The target is a bacterial GIY-YIG nuclease family protein.

Target sequence: MKRAWVYILKCSDGTYYTGSTTNIDLRIKEHQLGEGAEWTKKRLPIEVLFTQEMPDEDSAYLAEQKVKKWSGAKKEVLIASDWDLLQYLAKKLAFRMKK

Starting nanobody binder, numbered sequentially along the chain: QVQLVESGGGLVQAGGSLRLSCAASGSISDINTMGWYRQAPGKQRELVAAINVLGVTKYADSVKGRFTISRDNAKNTVYLQMNSLKPGDTAVYYCNLLSYTVRGRDEYWGQGTQVTVSS

Every structure and every effect on binding described here is predicted by computation rather than measured.

The first design changes Tyr100 to Phe in the binder's CDR3 loop. In a word, the predicted result is worse. Tyr100 lies against target Ser81 and Asp84 and hydrogen bonds to the latter, whereas Phe, lacking the hydroxyl, keeps only Ser81. Binder Tyr37, Leu54 and Arg105 also lose some packing, although Asp30 gains some. The hydroxyl probably helps anchor the loop in this pose, and the starting binder remains the parent sequence.

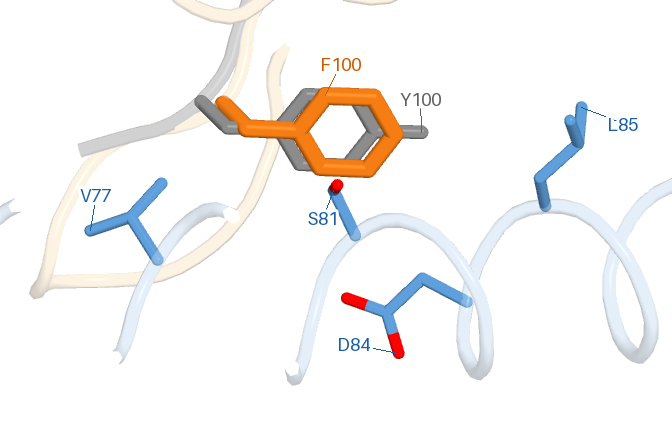
Tyr100 to Phe, with the old side chain in gray, the new one in orange and target Val77, Ser81, Asp84 and Leu85 in blue. Throughout, dashed lines are the polar contacts of just the one model drawn; the text goes by what most predictions agree on, which may be fewer bonds.

Following Thr33 to Phe in CDR1, predicted affinity increases relative to the parent sequence. Thr33 touches target Leu85, and the phenyl ring keeps that contact while also reaching Ser81. Covering more surface seems to outweigh the loss of a backbone hydrogen bond from binder Val53 to target Lys66. Phe33 is carried forward.

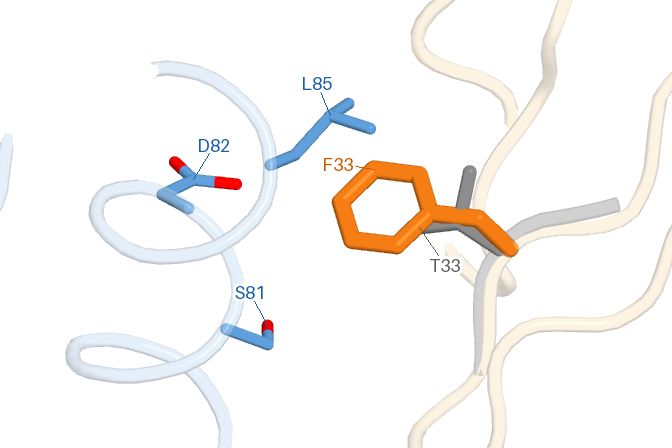
Thr33 to Phe, beside target Ser81, Asp82 and Leu85.

The binder bearing Asp30 to Asn in CDR1 and Tyr100 to Asp in CDR3 is predicted to stick far worse than the parent sequence. Neutral Asn30 gives up the salt bridge to target Lys74 and only grazes it. Asp100 leaves target Ser81 and Asp84 for Val77, and the binder adopts a different pose. Both the lost charge pair and repulsion from Asp84 are plausible causes, but this design cannot separate them.

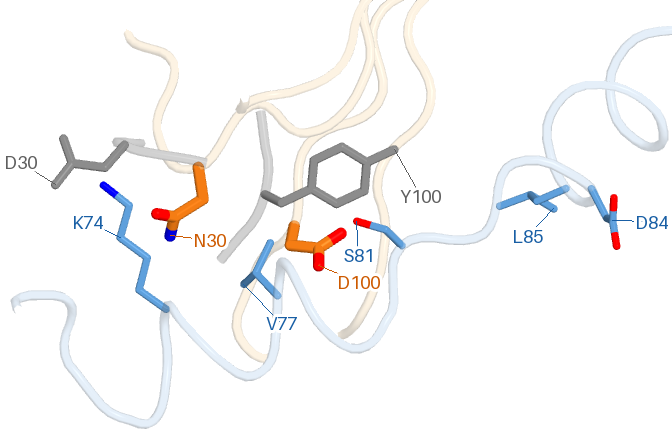
Asp30 to Asn and Tyr100 to Asp, with target Lys74, Val77, Ser81 and Asp84.

Next come Asn96 to Val and Leu98 to Trp, both in CDR3. In short, the prediction is far worse. Leu98 rests on target Tyr88 and Asn96 brushes it, but neither replacement holds a steady contact with the target. The pose shifts, and Tyr88 also loses its packing with binder Arg105 and its hydrogen bond with binder Glu107. The indole may be too bulky here, though Val96 could share the blame.

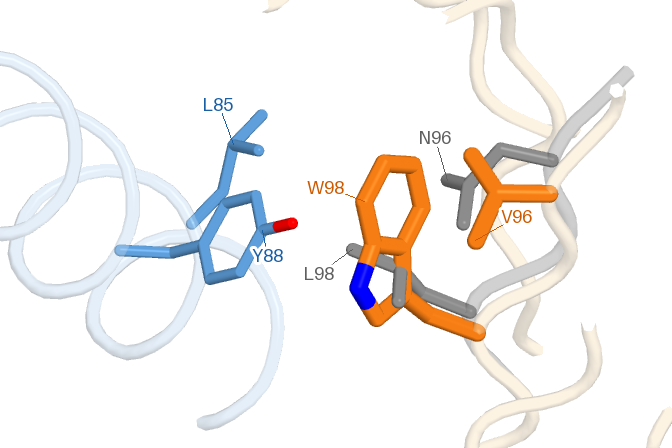
Asn96 to Val and Leu98 to Trp, near target Leu85 and Tyr88.

With Val56 to Gln in CDR2, computed affinity falls below that of the parent sequence. Val56 sits against target Gln52 and Met54, while Gln keeps only Gln52. Binder Asn52 gains a hydrogen bond to target Gln52, but binder Leu54 comes away from target Ala63. A longer, polar side chain appears to fit this spot less well, so Val56 stays.

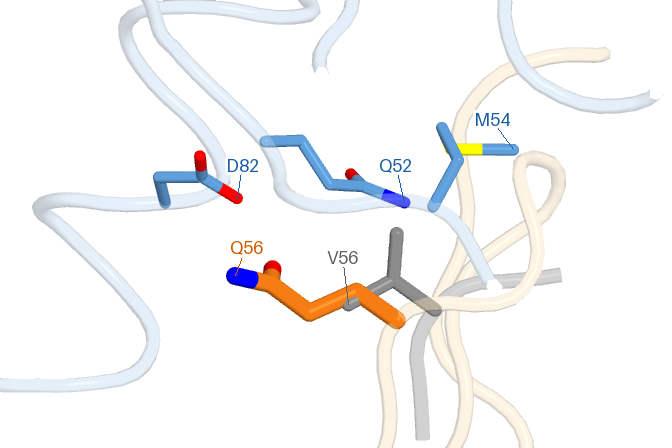
Val56 to Gln, with target Gln52, Met54 and Asp82.

A design combining Tyr100 to Phe and Arg105 to His in CDR3 is expected to hold the target better than the parent sequence. Tyr100's hydrogen bond and Arg105's salt bridge to target Asp84 both disappear, as does Arg105's contact with Tyr88. Both new rings settle on target Leu85, with Phe100 still touching Ser81. The pose shifts, moving binder Phe33 from target Ser81 and Leu85 onto Asp82, Trp83 and Leu86, and parting binder Leu47 from target Leu89.

Nonpolar packing appears to replace the polar anchor. Phe100 alone was unfavorable in the starting binder, so its effect probably depends on His105, Phe33 or both. The two mutations join the parent sequence.

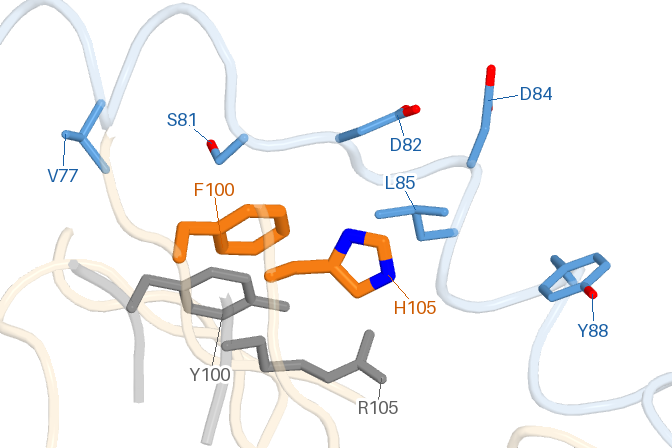
Tyr100 to Phe and Arg105 to His, with target Ser81, Asp84, Leu85 and Tyr88.

For His105 to Met in CDR3, the computed verdict is far worse. His105 lies against target Leu85, but with Met the binder cannot be placed reliably on the target, so there are no new contacts to explain the result. A compact ring may support this pose better than a flexible chain, and His105 is retained.

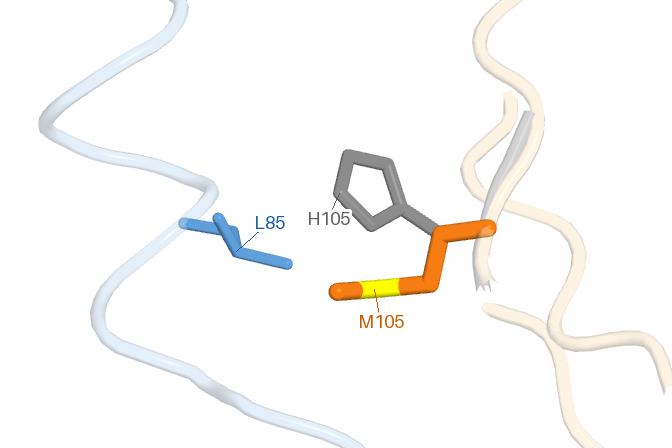
His105 to Met beside target Leu85, with the variant laid onto the parent's pose.

After Ile31 to Leu in CDR1 and Lys58 to Leu in CDR2, predicted affinity drops sharply. In the parent sequence, Ile31 nestles among target Trp70, Lys74, Val77 and Leu78, and Lys58 leans on target Trp83. The variant has no dependable pose. The branching of Ile may matter, or the long Lys chain against the indole, but neither mutation is tested alone. Both are discarded.

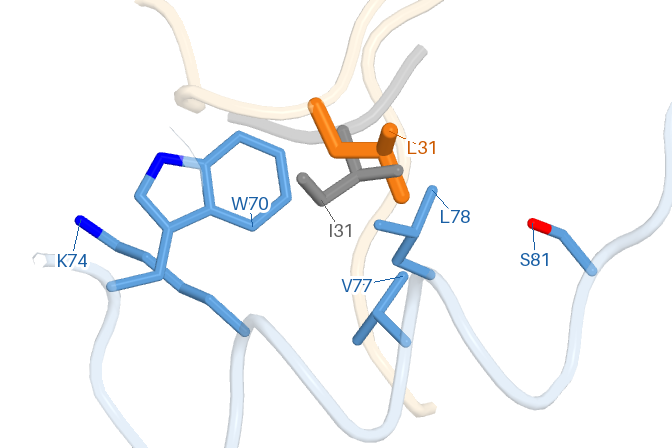
Ile31 to Leu, among target Trp70, Lys74, Val77 and Leu78.

The binder carrying Ala50 to Leu in CDR2 is modelled as sticking less well than the parent sequence. Ala50 only skims target Trp83 and Leu86, whereas Leu reaches Leu89. The pose shifts, and binder Phe33 slides from target Asp82, Trp83 and Leu86 back to Leu85. A new salt bridge between binder Glu46 and target Arg96 does not rescue the design, which suggests that a small residue at position 50 lets Phe33 keep its preferred seat.

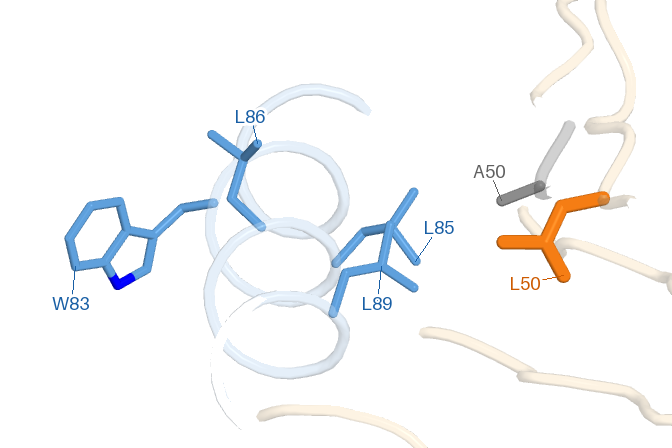
Ala50 to Leu, with target Trp83, Leu85, Leu86 and Leu89.

Phe33 to Val in CDR1 together with Phe100 to Thr in CDR3 can be summed up as far worse in prediction. In the parent sequence, Phe33 covers target Asp82, Trp83 and Leu86, and Phe100 covers Ser81 and Leu85. With both rings removed, no convincing pose emerges. The short, branched replacements probably cannot span this surface, although their separate costs are unknown.

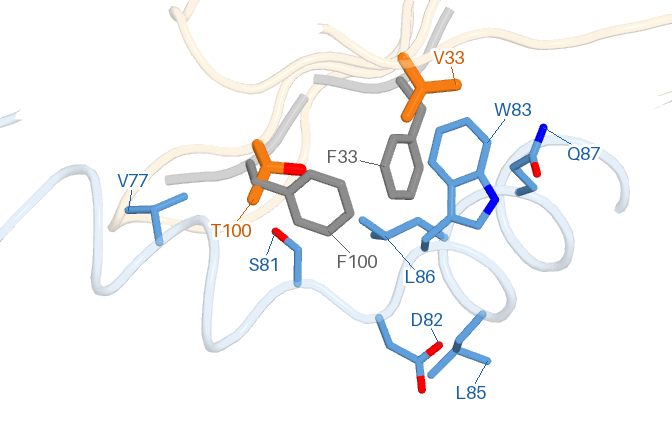
Phe33 to Val and Phe100 to Thr, with target Ser81, Asp82, Trp83, Leu85 and Leu86.

Following Val56 to Ala in CDR2, modelled affinity rises above that of the parent sequence. Ala keeps the contacts that Val makes in this pose, with target Gln52, Met54 and Trp83. In addition, binder Leu54 now reaches target Ala63, and binder Glu107 meets target Leu89. The smaller side chain may let the loop settle closer. Ala56 is carried forward.

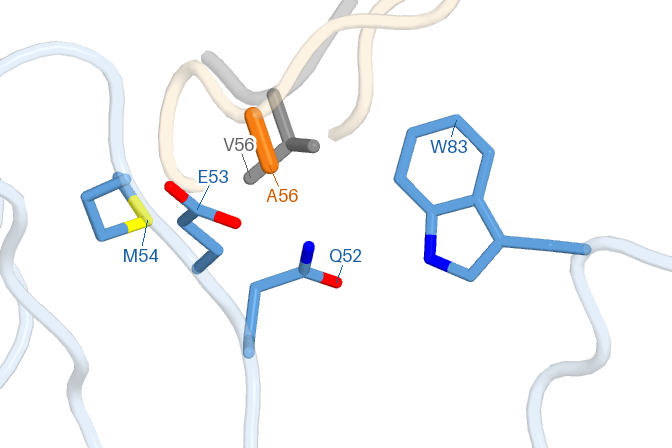
Val56 to Ala, with target Gln52, Glu53, Met54 and Trp83.

With Ala50 to Trp in CDR2 and Asn96 to Phe in CDR3, the binder is predicted to grip far more weakly than the parent sequence. The original residues hardly reach the target, while Trp50 presses on target Trp83 and Leu86, and Phe96 on Leu86. However, binder Phe33 loses target Asp82, and binder Trp109 loses target Leu89. The added bulk may prop the surfaces apart, so filling an apparent gap need not help.

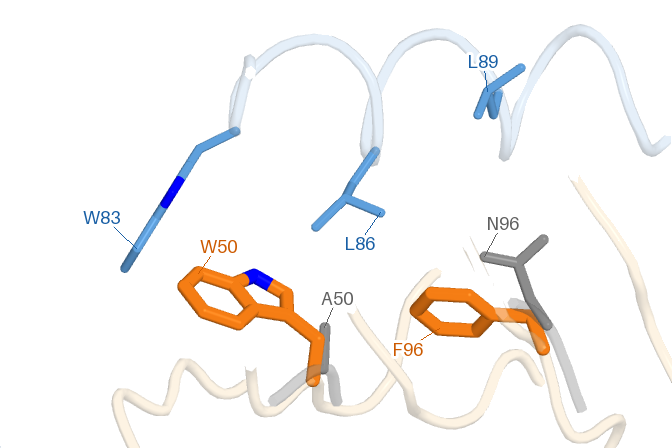
Ala50 to Trp and Asn96 to Phe, facing target Trp83, Leu86 and Leu89.

The word for the predicted effect of Thr101 to Asn in CDR3 is neutral. Either side chain makes only glancing contact with target Val77, and binder Glu107 loses its packing on target Leu89 at no evident cost. Position 101 seems peripheral, and the parent sequence keeps Thr.

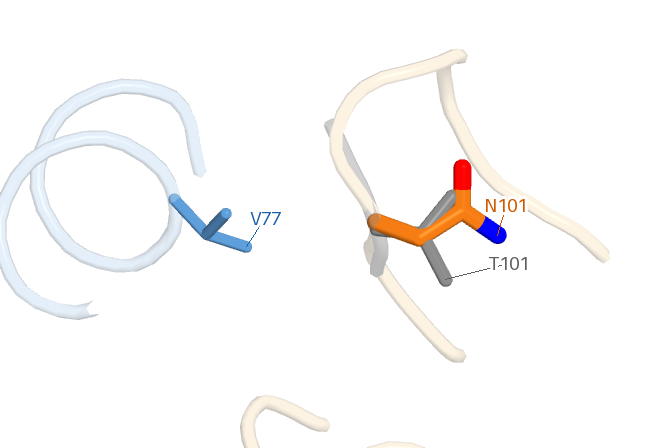
Thr101 to Asn, near target Val77.

After Thr57 to Gly in CDR2, computed affinity is roughly maintained. Both residues lie just within reach of target Trp83, so removing the side chain probably sacrifices little. A hydrogen bond appears between binder Asn52 and target Gln52 without a clear benefit, and the parent sequence is unchanged.

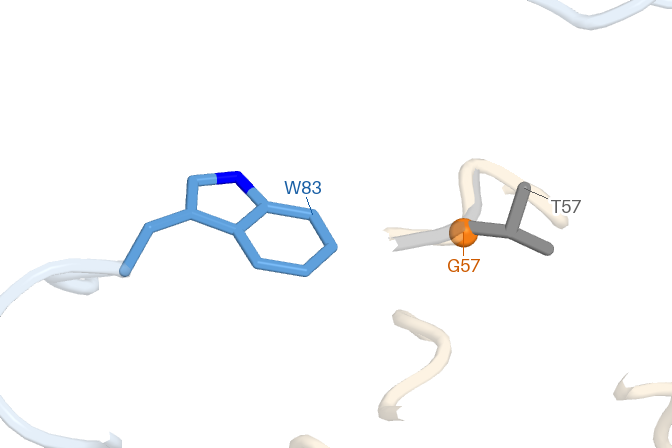
Thr57 to Gly, near target Trp83.

The binder bearing Ile31 to Phe in CDR1 and Leu54 to Ile in CDR2 is expected to stick far worse than the parent sequence. Phe31 keeps target Trp70 and Val77 but loses Lys74 and Leu78. Ile54 keeps target Ala63, Trp70 and Leu78 but loses Met54 and Val67. Both replacements are hydrophobic, so this patch appears to demand a particular shape as well, though either mutation could dominate the loss.

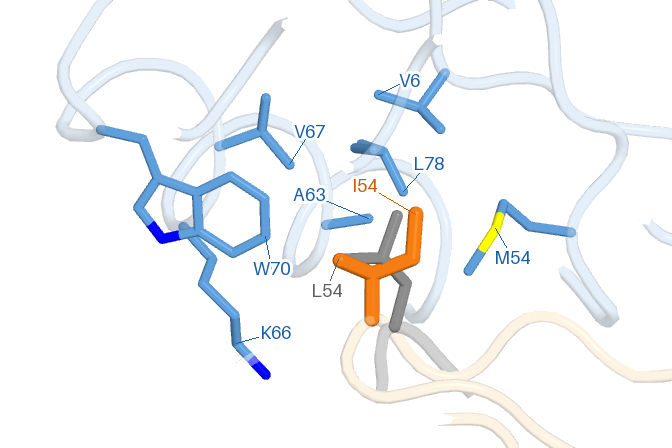
Leu54 to Ile, among target Met54, Ala63, Val67, Trp70 and Leu78.

For Ala56 to Phe in CDR2, the prediction is, simply put, far worse. The ring retains Ala's contacts with target Gln52, Met54 and Trp83 and adds Glu53, while binder Glu107 loses target Leu89. These contacts do not explain so large a decline. Crowding is a reasonable inference, since Ala outperforms Val here and Gln falls short of Val.

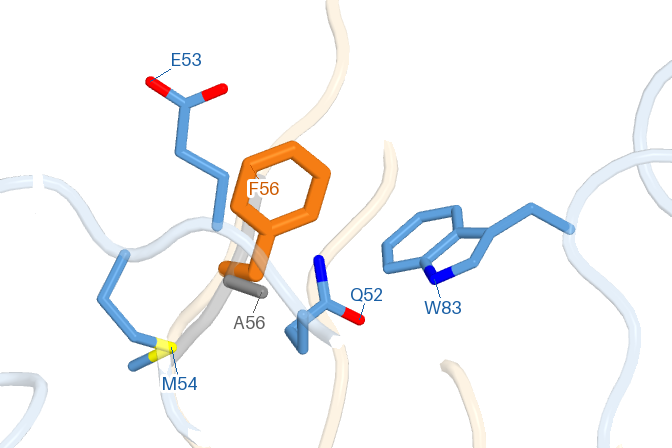
Ala56 to Phe, with target Gln52, Glu53, Met54 and Trp83.

The best design overall combines Thr33 to Phe, Val56 to Ala, Tyr100 to Phe and Arg105 to His. It is predicted to bind far better than the starting nanobody, and its interface is modelled with confidence.

Final sequence: QVQLVESGGGLVQAGGSLRLSCAASGSISDINFMGWYRQAPGKQRELVAAINVLGATKYADSVKGRFTISRDNAKNTVYLQMNSLKPGDTAVYYCNLLSFTVRGHDEYWGQGTQVTVSS

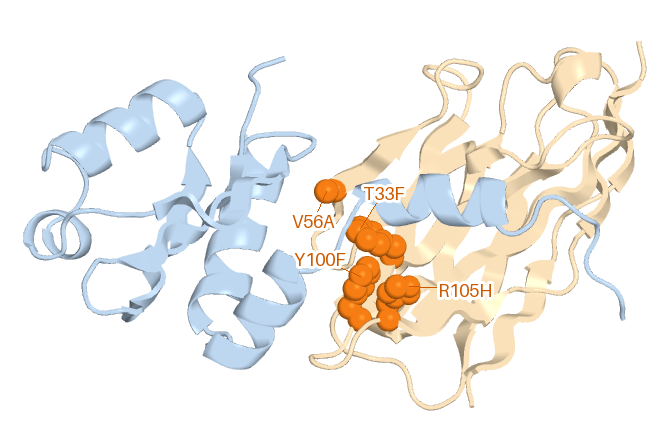
The whole final complex, with the target in pale blue, the binder in pale orange and the side chains that differ from the start as orange spheres.

Against this target, the predictions favor closely fitted, largely nonpolar packing. Binder Ile31 and Leu54 fill the patch around target Trp70 and Leu78, with acidic Asp30 pairing with target Lys74 alongside. Rings are favored at binder positions 33, 100 and 105: Phe33 covers target Ser81, Asp82, Trp83 and Leu86, while Phe100 and His105, which succeed as a pair, share target Leu85. Binder Tyr37, Leu98, Glu107 and Trp109 extend the interface around target Leu89, and Glu107 forms a salt bridge with target Lys92.

The predictions also favor small side chains at binder positions 50 and 56, with Ala the best of those tried, while positions 57 and 101 tolerate the mutations tested. They disfavor bulk at 50 or 56 and Met at 105. On the less specific evidence of paired mutations, they also argue against removing the rings at 33 and 100, neutralizing Asp30, enlarging Leu98, or exchanging Ile31 and Leu54 for hydrophobic residues of another shape.